# Designing an antibody against a bacterial cupin

A glutamate sits in a surface loop of our target, a bacterial cupin type-2 domain-containing protein, and both chains of the starting antibody Fv come close to its negative charge. From that starting point, each trial makes one or two substitutions in the template, meaning the best design so far. Every structure here, and every gain, loss or tie, is a computed estimate rather than a measurement.

Target: MDVTNYFPGDEMNLIDLGDGIKRKVTAYSDNLMCVEVHFEEGAVGALHSHPHEQITYILSGRFEFNIGGTKKILSAGDSTYKQPNIEHGAVCLEPGVLLDIFTPSRADFL

Starting antibody: VH: EVQLVESGGGLVQPKGSLKLSCATSGFTFSDHIMHWVRQAPGKDLEWVARIQVKSTNYATYYAASVKDRITISRDDSQSMLYLEMNSLRSEDTAMYYCVRNNNINDVAVLDFWGQGTTLTVSS VL: EIQMTQTTSSLSASLGDRVTISCRASQDVYRQVNWYQQQPDGAVKLLIYYTHRLHSGVPSRFSGSGSGTDYSLTITNLEQEDIATYFCQQEYDLPLTFGGGTKLEIK

The predicted pose of the binder on its target:
């Protein structure tokens, strides 16, 4: 199986998910995935859970995160960690971009 | 087929105790956040408690009305959800539902409800 | 905690009618509103989640809409099986909270 090491950003698709959210898978393997999620003001990453571990790094903007029922407002340079199957979501307070890192890969994004 | 079957309801004296059970089947129980929801006769549905999964050390959250008097717990090896209730009051009289949290198209939702079990606290 | 208000507690309509059931949240819940049907025997099932998404197996004559604090459930072409009580519920914050319900009767 060939391994892809380079993912030029202009070759990766920015997919419109509706409701003020767009998503771009930036790089991945079977066990690791990096995703940009672009939010308009007031757009909502709905509460959900999944078995994938997740780190989110805030590239820009300001967001209210709800992780396991605890809310916190975060901005550029801040990060979150989500355990497998913990319920989490986010509300975009100022337009911005999140960098989501999953292990294993979100096959449903491909 | 998904099934949630509550049991353990009945008539209890005030200040008494009771433990409700919910036997689950047809899904991977350990992957799901689980809830109890109750409805007093002629009243609104009231969320009671939530228990998360193993990765959060089974973190729990309770409605203020029942805090300190009830304990939600689960046994993943037996696919069972429990609600232990102490110091029972007349306002605890209700139908109690076992409820599954699920993710549908990446959105959390209470997607499956048991048929309920009735708890009556005598006056 | 977030209050969900259904001001109409009961509603009478004829077979084939269109009805709309309203639900108001005490604050923005960011479209995280679900709708449930409770049968007369007490059985509860999910109809609509995330404001407008139809749960599997639910007839397409059910639909949902809304944003901010104002949400609604619409049922078209009413059928006898639609006799039930309908609840909204917010999934934005704990404690989870439900509307008071709207009982639908066919006259």
């Amino acid at each position: 199986m060939d391994v892809t090491n380079y993912f030029p950003g202009d070759e990766m698709n920015l997919i419109d998910l509706g409701d003020g959210i767009k998503r771009k898978v930036t790089a991945y393997s079977d066990n690791l995935m990096c995703v940009e999620v672009h939010f308009e003001e007031g757009a909502v990453g709905a509460l959900h859970s999944h078995p994938h571990e997740q780190i989110t790094y805030i590239l820009s903007g300001r967001f209210e995160f709800n992780i396991g029922g605890t809310k916190k407002i975060l901005s550029a340079g801040d990060s979150t960690y989500k355990q497998p199957n913990i319920e989490h979501g986010a509300v975009c307070l100022e337009p911005g971009v999140l960098l989501d890192i999953f292990t294993p890969s979100r096959a449903d994004f491909l | 087929e998904v099934q949630l079957v509550e049991s353990g309801g009945g008539l209890v004296q005030p200040k008494g105790s009771l433990k409700l059970s919910c036997a689950t089947s047809g899904f991977t129980f350990s992957d799901h956040i689980m809830h109890w929801v109750r409805q007093a006769p002629g009243k609104d549905l009231e969320w009671v408690a939530r228990i998360q999964v193993k990765s959060t050390n089974y973190a729990t959250y309770y409605a203020a009305s029942v805090k300190d008097r009830i304990t939600i717990s689960r046994d993943d090896s037996q696919s069972m959800l429990y609600l232990e209730m102490n110091s029972l009051r007349s306002e605890d009289t209700a139908m109690y539902y076992c409820v599954r949290n699920n993710n549908i198209n990446d959105v959390a939702v209470l997607d499956f409800w048991g048929q309920g079990t009735t708890l009556t606290v005598s006056s | 905690e977030i209050q969900m208000t259904q001001t109409t507690s009961s509603l009478s309509a004829s077979l084939g009618d269109r009805v709309t059931i309203s639900c108001r949240a005490s604050q923005d819940v960011y479209r995280q509103v679900n709708w449930y049907q409770q049968q007369p025997d007490g059985a509860v099932k999910l109809l609509i989640y995330y404001t407008h998404r139809l749960h599997s197996g639910v007839p397409s004559r059910f639909s949902g809409s809304g944003s901010g604090t104002d949400y609604s459930l619409t049922i078209t072409n009413l059928e006898q099986e639609d006799i039930a009580t309908y609840f909204c519920q917010q999934e934005y914050d704990l404690p989870l909270t439900f509307g008071g319900g709207t009982k639908l009767e066919i006259k």

Heavy and light chain residues carry the prefixes H: and L:, target residues have none, and numbering is sequential along each chain. The glutamate is Glu87, at the end of a loop segment that starts at Gln83. The site also includes the Ala46 to His50 loop, Val44, Lys71, Asp19 and Arg106.

## H:Ser55 to Tyr

Consider H:Ser55 to Tyr. Relative to the template, predicted affinity is lowered. This CDR-H2 serine rests against Pro84 and hydrogen bonds to its backbone. With tyrosine, the complex cannot be modelled reliably. The ring may be too large for such a close approach.

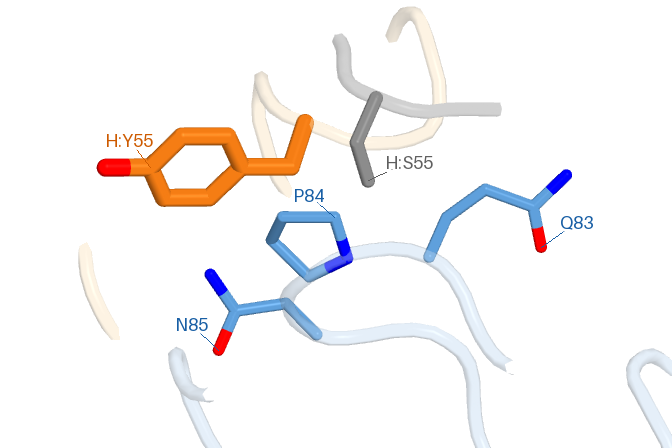
H:Ser55 to Tyr beside Gln83, Pro84 and Asn85, with the old side chain gray, the new one orange and target residues blue. Throughout, dashed lines are the polar contacts of just the one model drawn; a bond that most other predictions lack is treated as absent in the text.

## H:Asn103 to Gly

If you change H:Asn103 to Gly, predicted binding drops sharply. The asparagine, in CDR-H3, lies against His48 and Ser49 and hydrogen bonds to both the backbone and side chain of Ser49. Glycine leaves the antibody's placement uncertain, probably because it removes that anchor and loosens the loop.

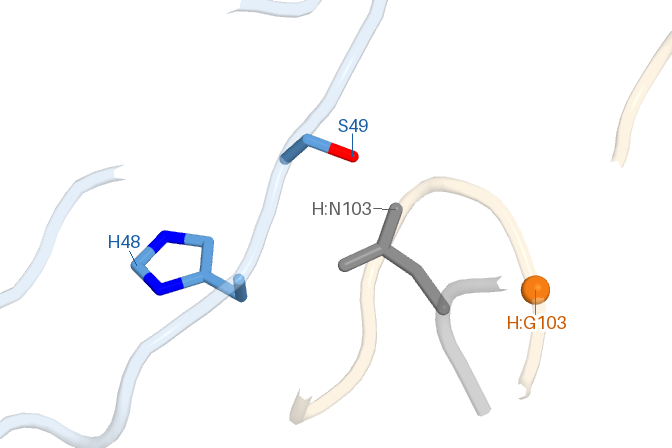
H:Asn103 to Gly beside His48 and Ser49.

## H:Gln52 to Met

Our model suggests that H:Gln52 to Met has little effect on recognition of the target. The CDR-H2 glutamine only grazes Gly68, Ile86 and Glu87, while methionine settles against Gly68 and Ile86. The extra nonpolar contact brings no clear benefit, so the template keeps glutamine.

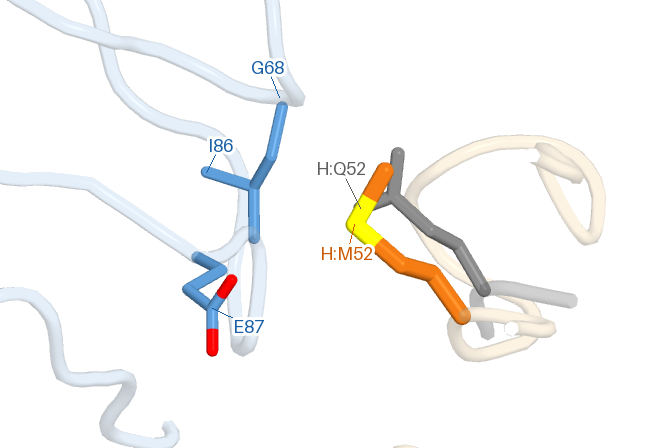
H:Gln52 to Met near Gly68, Ile86 and Glu87.

## H:Ser55 to Met

Consider H:Ser55 to Met. Modelled affinity falls below the template's. Methionine cannot reproduce serine's hydrogen bond to the Pro84 backbone, and no dependable binding arrangement emerges. A flexible side chain thus loses just as a rigid ring does, suggesting that this spot suits something small and polar.

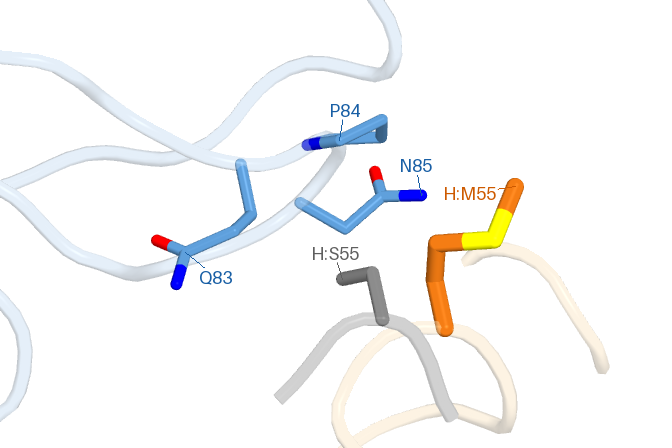
H:Ser55 to Met beside Gln83, Pro84 and Asn85.

## H:Ala108 to Thr

If you change H:Ala108 to Thr, predicted binding stays about where it is. Both residues touch Leu47 and form a backbone-to-backbone hydrogen bond with it from CDR-H3. Threonine also contacts and hydrogen bonds to Glu87, but H:Asp106 loses its packing against His48. The effects may cancel, and alanine stays.

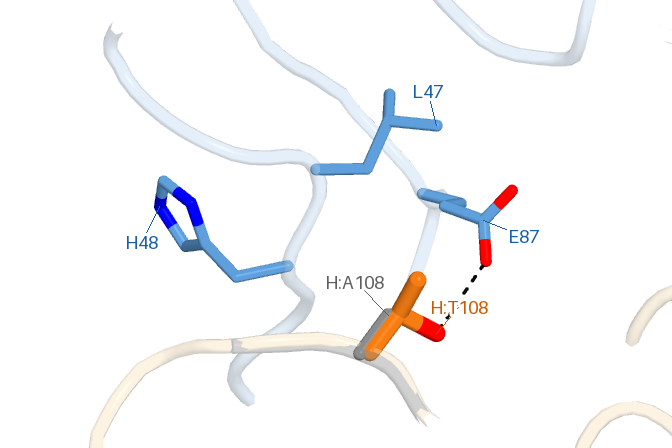
H:Ala108 to Thr among Leu47, His48 and Glu87.

## L:Glu91 to Tyr

Our model suggests that L:Glu91 to Tyr greatly enhances recognition. The original CDR-L3 glutamate puts a negative charge next to Glu87. Tyrosine removes that likely repulsion, lies against Leu47 and Glu87, and hydrogen bonds to Glu87.

Contacts shift elsewhere too: L:Tyr50 gains a hydrogen bond to Asp19 and L:Gln32 meets Ala46, while H:Val107 loses its packing with Ala46. Relief of the charge conflict is a plausible main cause of the gain. This design becomes the template.

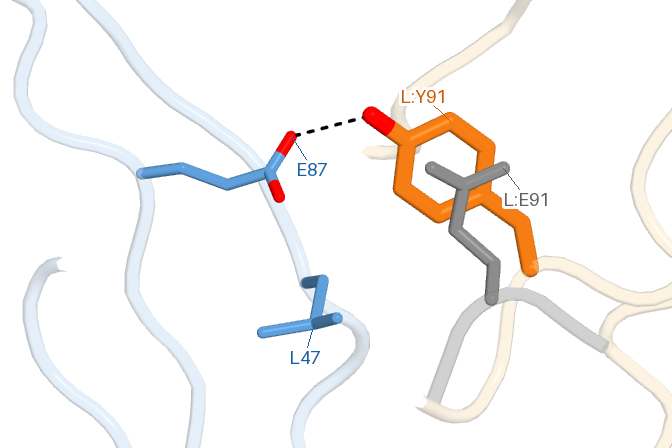
L:Glu91 to Tyr beside Leu47 and Glu87.

## H:Asp31 to Asn and L:Asp93 to Ala

Consider H:Asp31 to Asn together with L:Asp93 to Ala. Predicted affinity is much lower. H:Asp31 in CDR-H1 merely brushes Asn85, whereas L:Asp93 in CDR-L3 forms a salt bridge with Lys71. The variant has no trustworthy modelled position. Losing the bridge is the likelier cause, but neither substitution is tested alone.

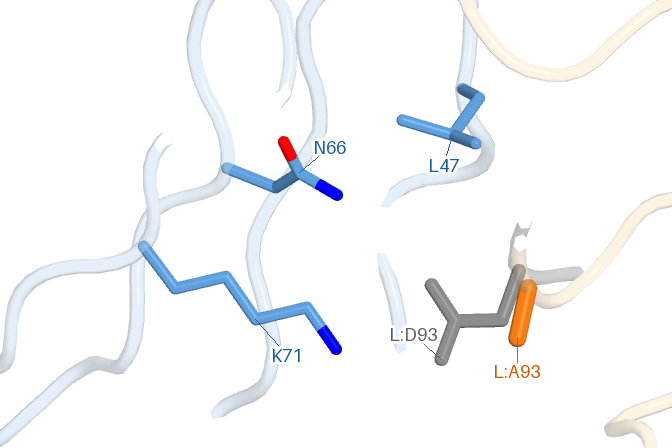
L:Asp93 to Ala near Leu47, Asn66 and Lys71, with the variant laid onto the earlier design's pose.

## H:Thr56 to Ile

If you change H:Thr56 to Ile, predicted binding goes up. The CDR-H2 threonine touches Ile86, and isoleucine covers Asn85 as well. It keeps threonine's branched shape while offering more nonpolar surface, which probably suits the neighboring Ile86.

Next door, H:Ser55 gives up packing against Pro84 and gains a hydrogen bond to Asn85. H:Asp106 adds a backbone hydrogen bond to His48 and H:Val107 returns to Ala46, although L:Tyr50 loses its bond to Asp19. Isoleucine joins L:Tyr91 in the template.

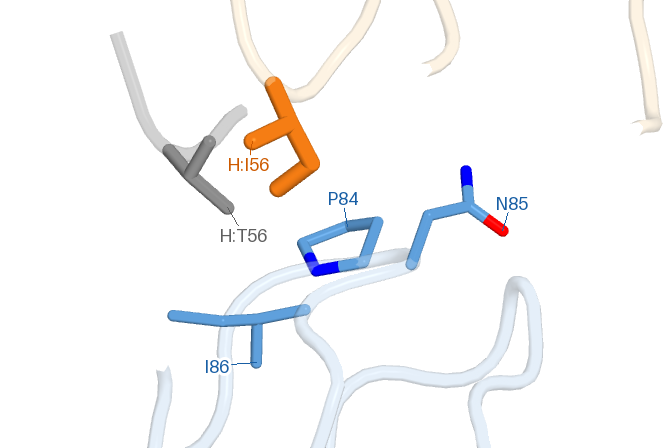
H:Thr56 to Ile beside Pro84, Asn85 and Ile86.

## L:Tyr50 to Lys

Our model suggests that L:Tyr50 to Lys severely hinders recognition. The CDR-L2 tyrosine lies across Asp19 and Ala46 and hydrogen bonds to the Val44 backbone. Lysine trades all this for a salt bridge with Asp19.

Some contacts are gained in CDR-L3, but hydrogen bonds disappear between L:Gln32 and Leu47, L:His52 and Asp19, and H:Asp106 and His48. A charge pair apparently cannot replace the tyrosine's broad fit.

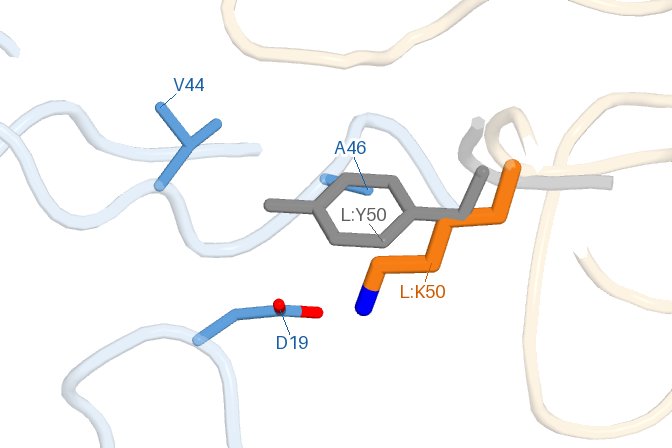
L:Tyr50 to Lys near Asp19, Val44 and Ala46.

## L:Tyr50 to Phe and L:Tyr92 to Met

Consider L:Tyr50 to Phe with L:Tyr92 to Met. Computed affinity falls far below the template's. Phenylalanine keeps the ring but lacks the hydroxyl for bonding to the Val44 backbone, and methionine gives up the hydrogen bond from CDR-L3 to Lys71. The resulting complex is poorly defined, and either loss could be responsible.

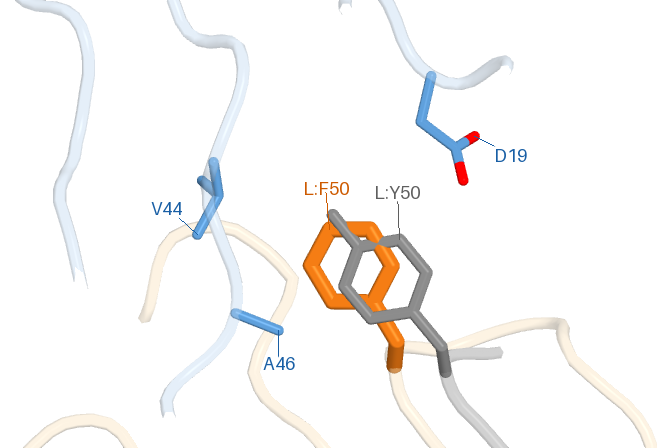
L:Tyr50 to Phe near Asp19, Val44 and Ala46.

## L:Arg31 to His and L:Tyr92 to Lys

If you change L:Arg31 to His and L:Tyr92 to Lys, predicted binding goes down steeply. In this template, the CDR-L1 arginine only skims Asp19 and the Gly42 to Val44 stretch, while L:Tyr92 hydrogen bonds to Lys71. No convincing complex emerges. A lysine facing Lys71 could be repelled, though the histidine may also contribute.

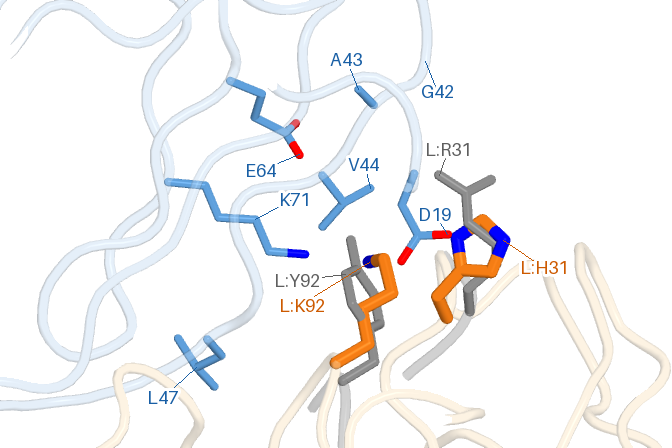
L:Arg31 to His and L:Tyr92 to Lys, with target residues including Asp19, Val44, Glu64 and Lys71.

## H:Asp106 to Thr

Our model suggests that H:Asp106 to Thr strongly hinders recognition. This CDR-H3 aspartate forms a salt bridge with Arg106, leans on His48 and hydrogen bonds to it through its own backbone. It also lies near the like-charged Asp108. Threonine leaves the binding mode unresolved, so the bridge seems to outweigh any repulsion.

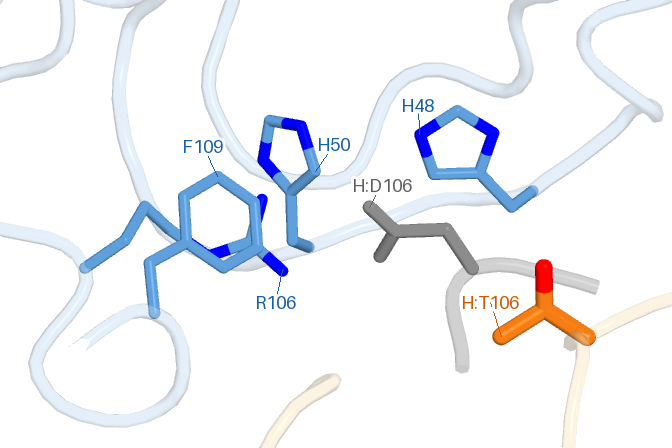
H:Asp106 to Thr near His48, His50, Arg106 and Phe109.

## H:Arg50 to Val

Consider H:Arg50 to Val. Predicted affinity is greatly reduced. The CDR-H2 arginine forms a salt bridge with Glu87, and valine has neither the reach nor the charge to do so. The antibody can no longer be placed with confidence, which suggests that Glu87 needs its positive partner.

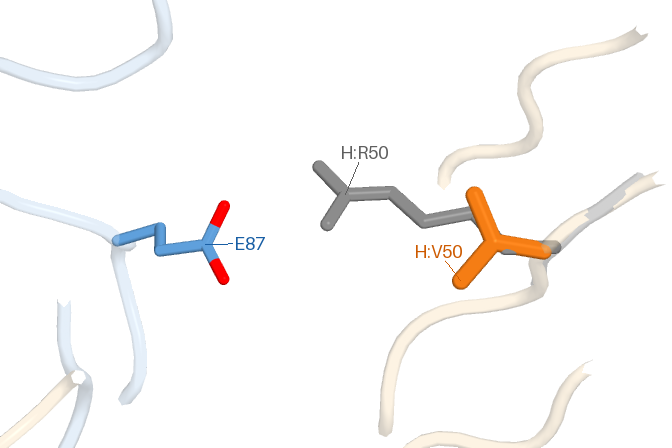
H:Arg50 to Val near Glu87, with the variant laid onto the earlier design's pose.

## H:Ile56 to Asp and H:Asp106 to Leu

If you change H:Ile56 to Asp and H:Asp106 to Leu, modelled binding falls a long way. One substitution puts a charge where isoleucine covers Asn85 and Ile86, and the other removes the charge that pairs with Arg106. The structure is too uncertain to interpret. The loss agrees with the H:Asp106 to Thr trial, but the blame cannot be divided.

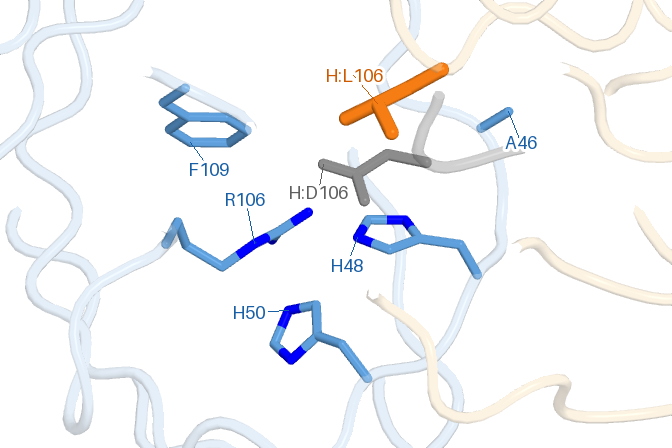
H:Asp106 to Leu near His48, His50, Arg106 and Phe109.

## H:Asn103 to His and L:Tyr91 to Lys

Our model suggests that H:Asn103 to His with L:Tyr91 to Lys badly impairs recognition. The template's asparagine hydrogen bonds to Ser49, and its tyrosine touches and bonds to Glu87. The variant yields no reliable placement. Lysine might seem a natural partner for Glu87, but any benefit could be masked if histidine fits poorly against Ser49.

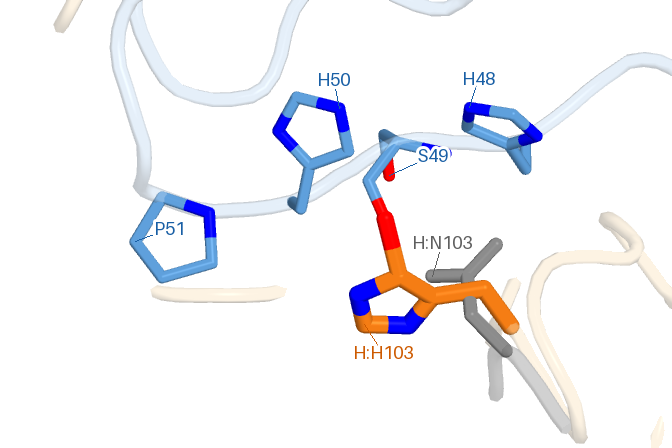
H:Asn103 to His beside His48, Ser49, His50 and Pro51.

## H:Asn101 to Gln and L:Pro95 to Arg

Consider H:Asn101 to Gln with L:Pro95 to Arg. Predicted affinity is raised. Neither original residue makes lasting contact with the target, nor does the new CDR-L3 arginine. Glutamine, one carbon longer than asparagine, reaches from CDR-H3 to hydrogen bond with Glu87.

Elsewhere, H:Ile33 meets Glu87, and H:Gln52 and H:Tyr61 bond to the backbones of Asn85 and Gly68 respectively, while L:Tyr92 loses its bond to Lys71. Glutamine offers the more visible explanation, but arginine could act indirectly by reshaping its loop. Both enter the template.

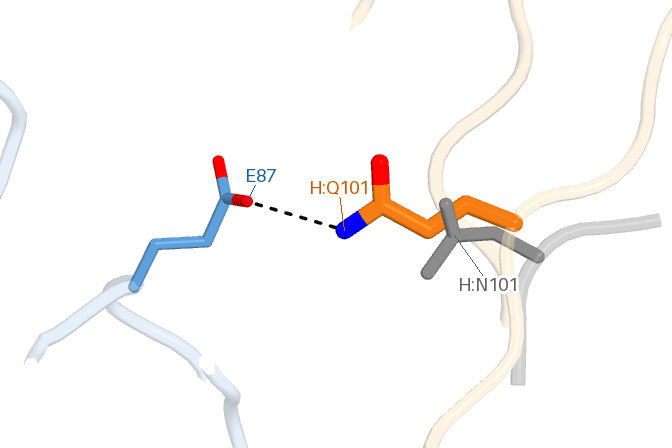
H:Asn101 to Gln beside Glu87.

## H:Gln52 to Lys and L:Arg53 to Tyr

If you change H:Gln52 to Lys and L:Arg53 to Tyr, predicted binding goes down heavily. The glutamine now hydrogen bonds to the Asn85 backbone, and the CDR-L2 arginine forms a salt bridge with Asp19. With both replaced, the antibody's position is in doubt. H:Gln52 tolerates methionine in the starting design, but that cannot tell us which substitution matters here.

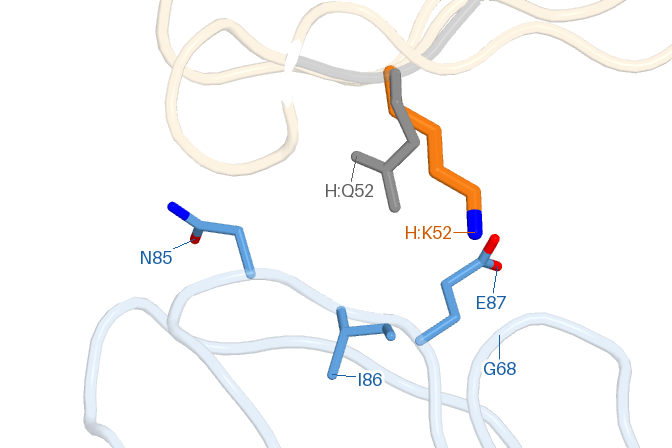
H:Gln52 to Lys near Gly68, Asn85, Ile86 and Glu87, with the variant laid onto the earlier design's pose.

## L:Tyr91 to Phe

Our model suggests that L:Tyr91 to Phe leaves recognition about the same. Tyrosine rests on Leu47 and hydrogen bonds to Glu87, while phenylalanine makes only glancing contact with either. The hydroxyl therefore looks dispensable in this template, supporting the idea that tyrosine's earlier gain comes largely from removing glutamate's charge. The template keeps tyrosine.

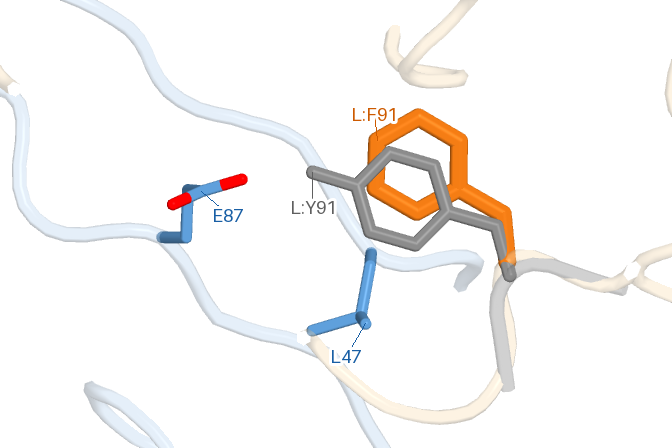
L:Tyr91 to Phe beside Leu47 and Glu87.

## The final design

The best design carries L:Glu91 to Tyr, H:Thr56 to Ile, H:Asn101 to Gln and L:Pro95 to Arg. Its interface is modelled with confidence, and it is predicted to bind far better than the starting antibody.

Final antibody: VH: EVQLVESGGGLVQPKGSLKLSCATSGFTFSDHIMHWVRQAPGKDLEWVARIQVKSINYATYYAASVKDRITISRDDSQSMLYLEMNSLRSEDTAMYYCVRQNNINDVAVLDFWGQGTTLTVSS VL: EIQMTQTTSSLSASLGDRVTISCRASQDVYRQVNWYQQQPDGAVKLLIYYTHRLHSGVPSRFSGSGSGTDYSLTITNLEQEDIATYFCQQYYDLRLTFGGGTKLEIK

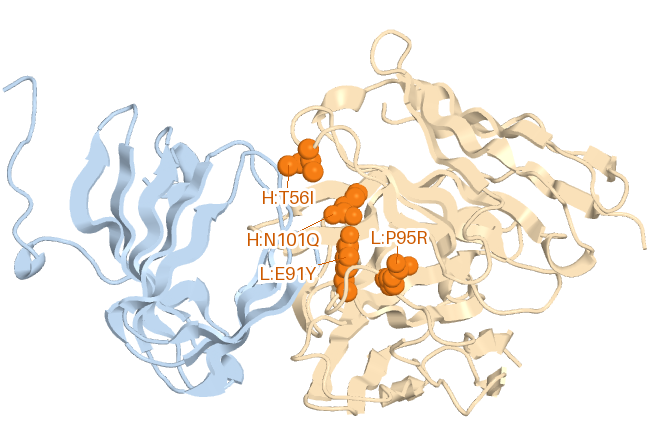
The whole final complex, with the target pale blue, the antibody pale orange and side chains that differ from the start as orange spheres.

## What this target wants

Around Glu87, the predictions favor a positive partner at H:50 and an uncharged aromatic ring at L:91. Glutamine at H:101 adds a hydrogen bond, though it is tested only alongside L:Arg95. Along Pro84 to Ile86, they favor a small polar serine at H:55 and a branched, nonpolar isoleucine at H:56.

In CDR-H3, the preferred residues are H:Asn103 for bonding to Ser49 and H:Asp106 for pairing with Arg106. On the light chain, L:Tyr50 covers Asp19, Val44 and Ala46. L:Tyr92 and L:Asp93 near Lys71, and L:Arg53 at Asp19, also look worth keeping, although that evidence comes only from paired substitutions.

The predictions argue against placing a negative charge beside Glu87, adding bulk at H:55, removing the salt bridges to Glu87 or Arg106, and exchanging the ring at L:50 for a lone charge pair.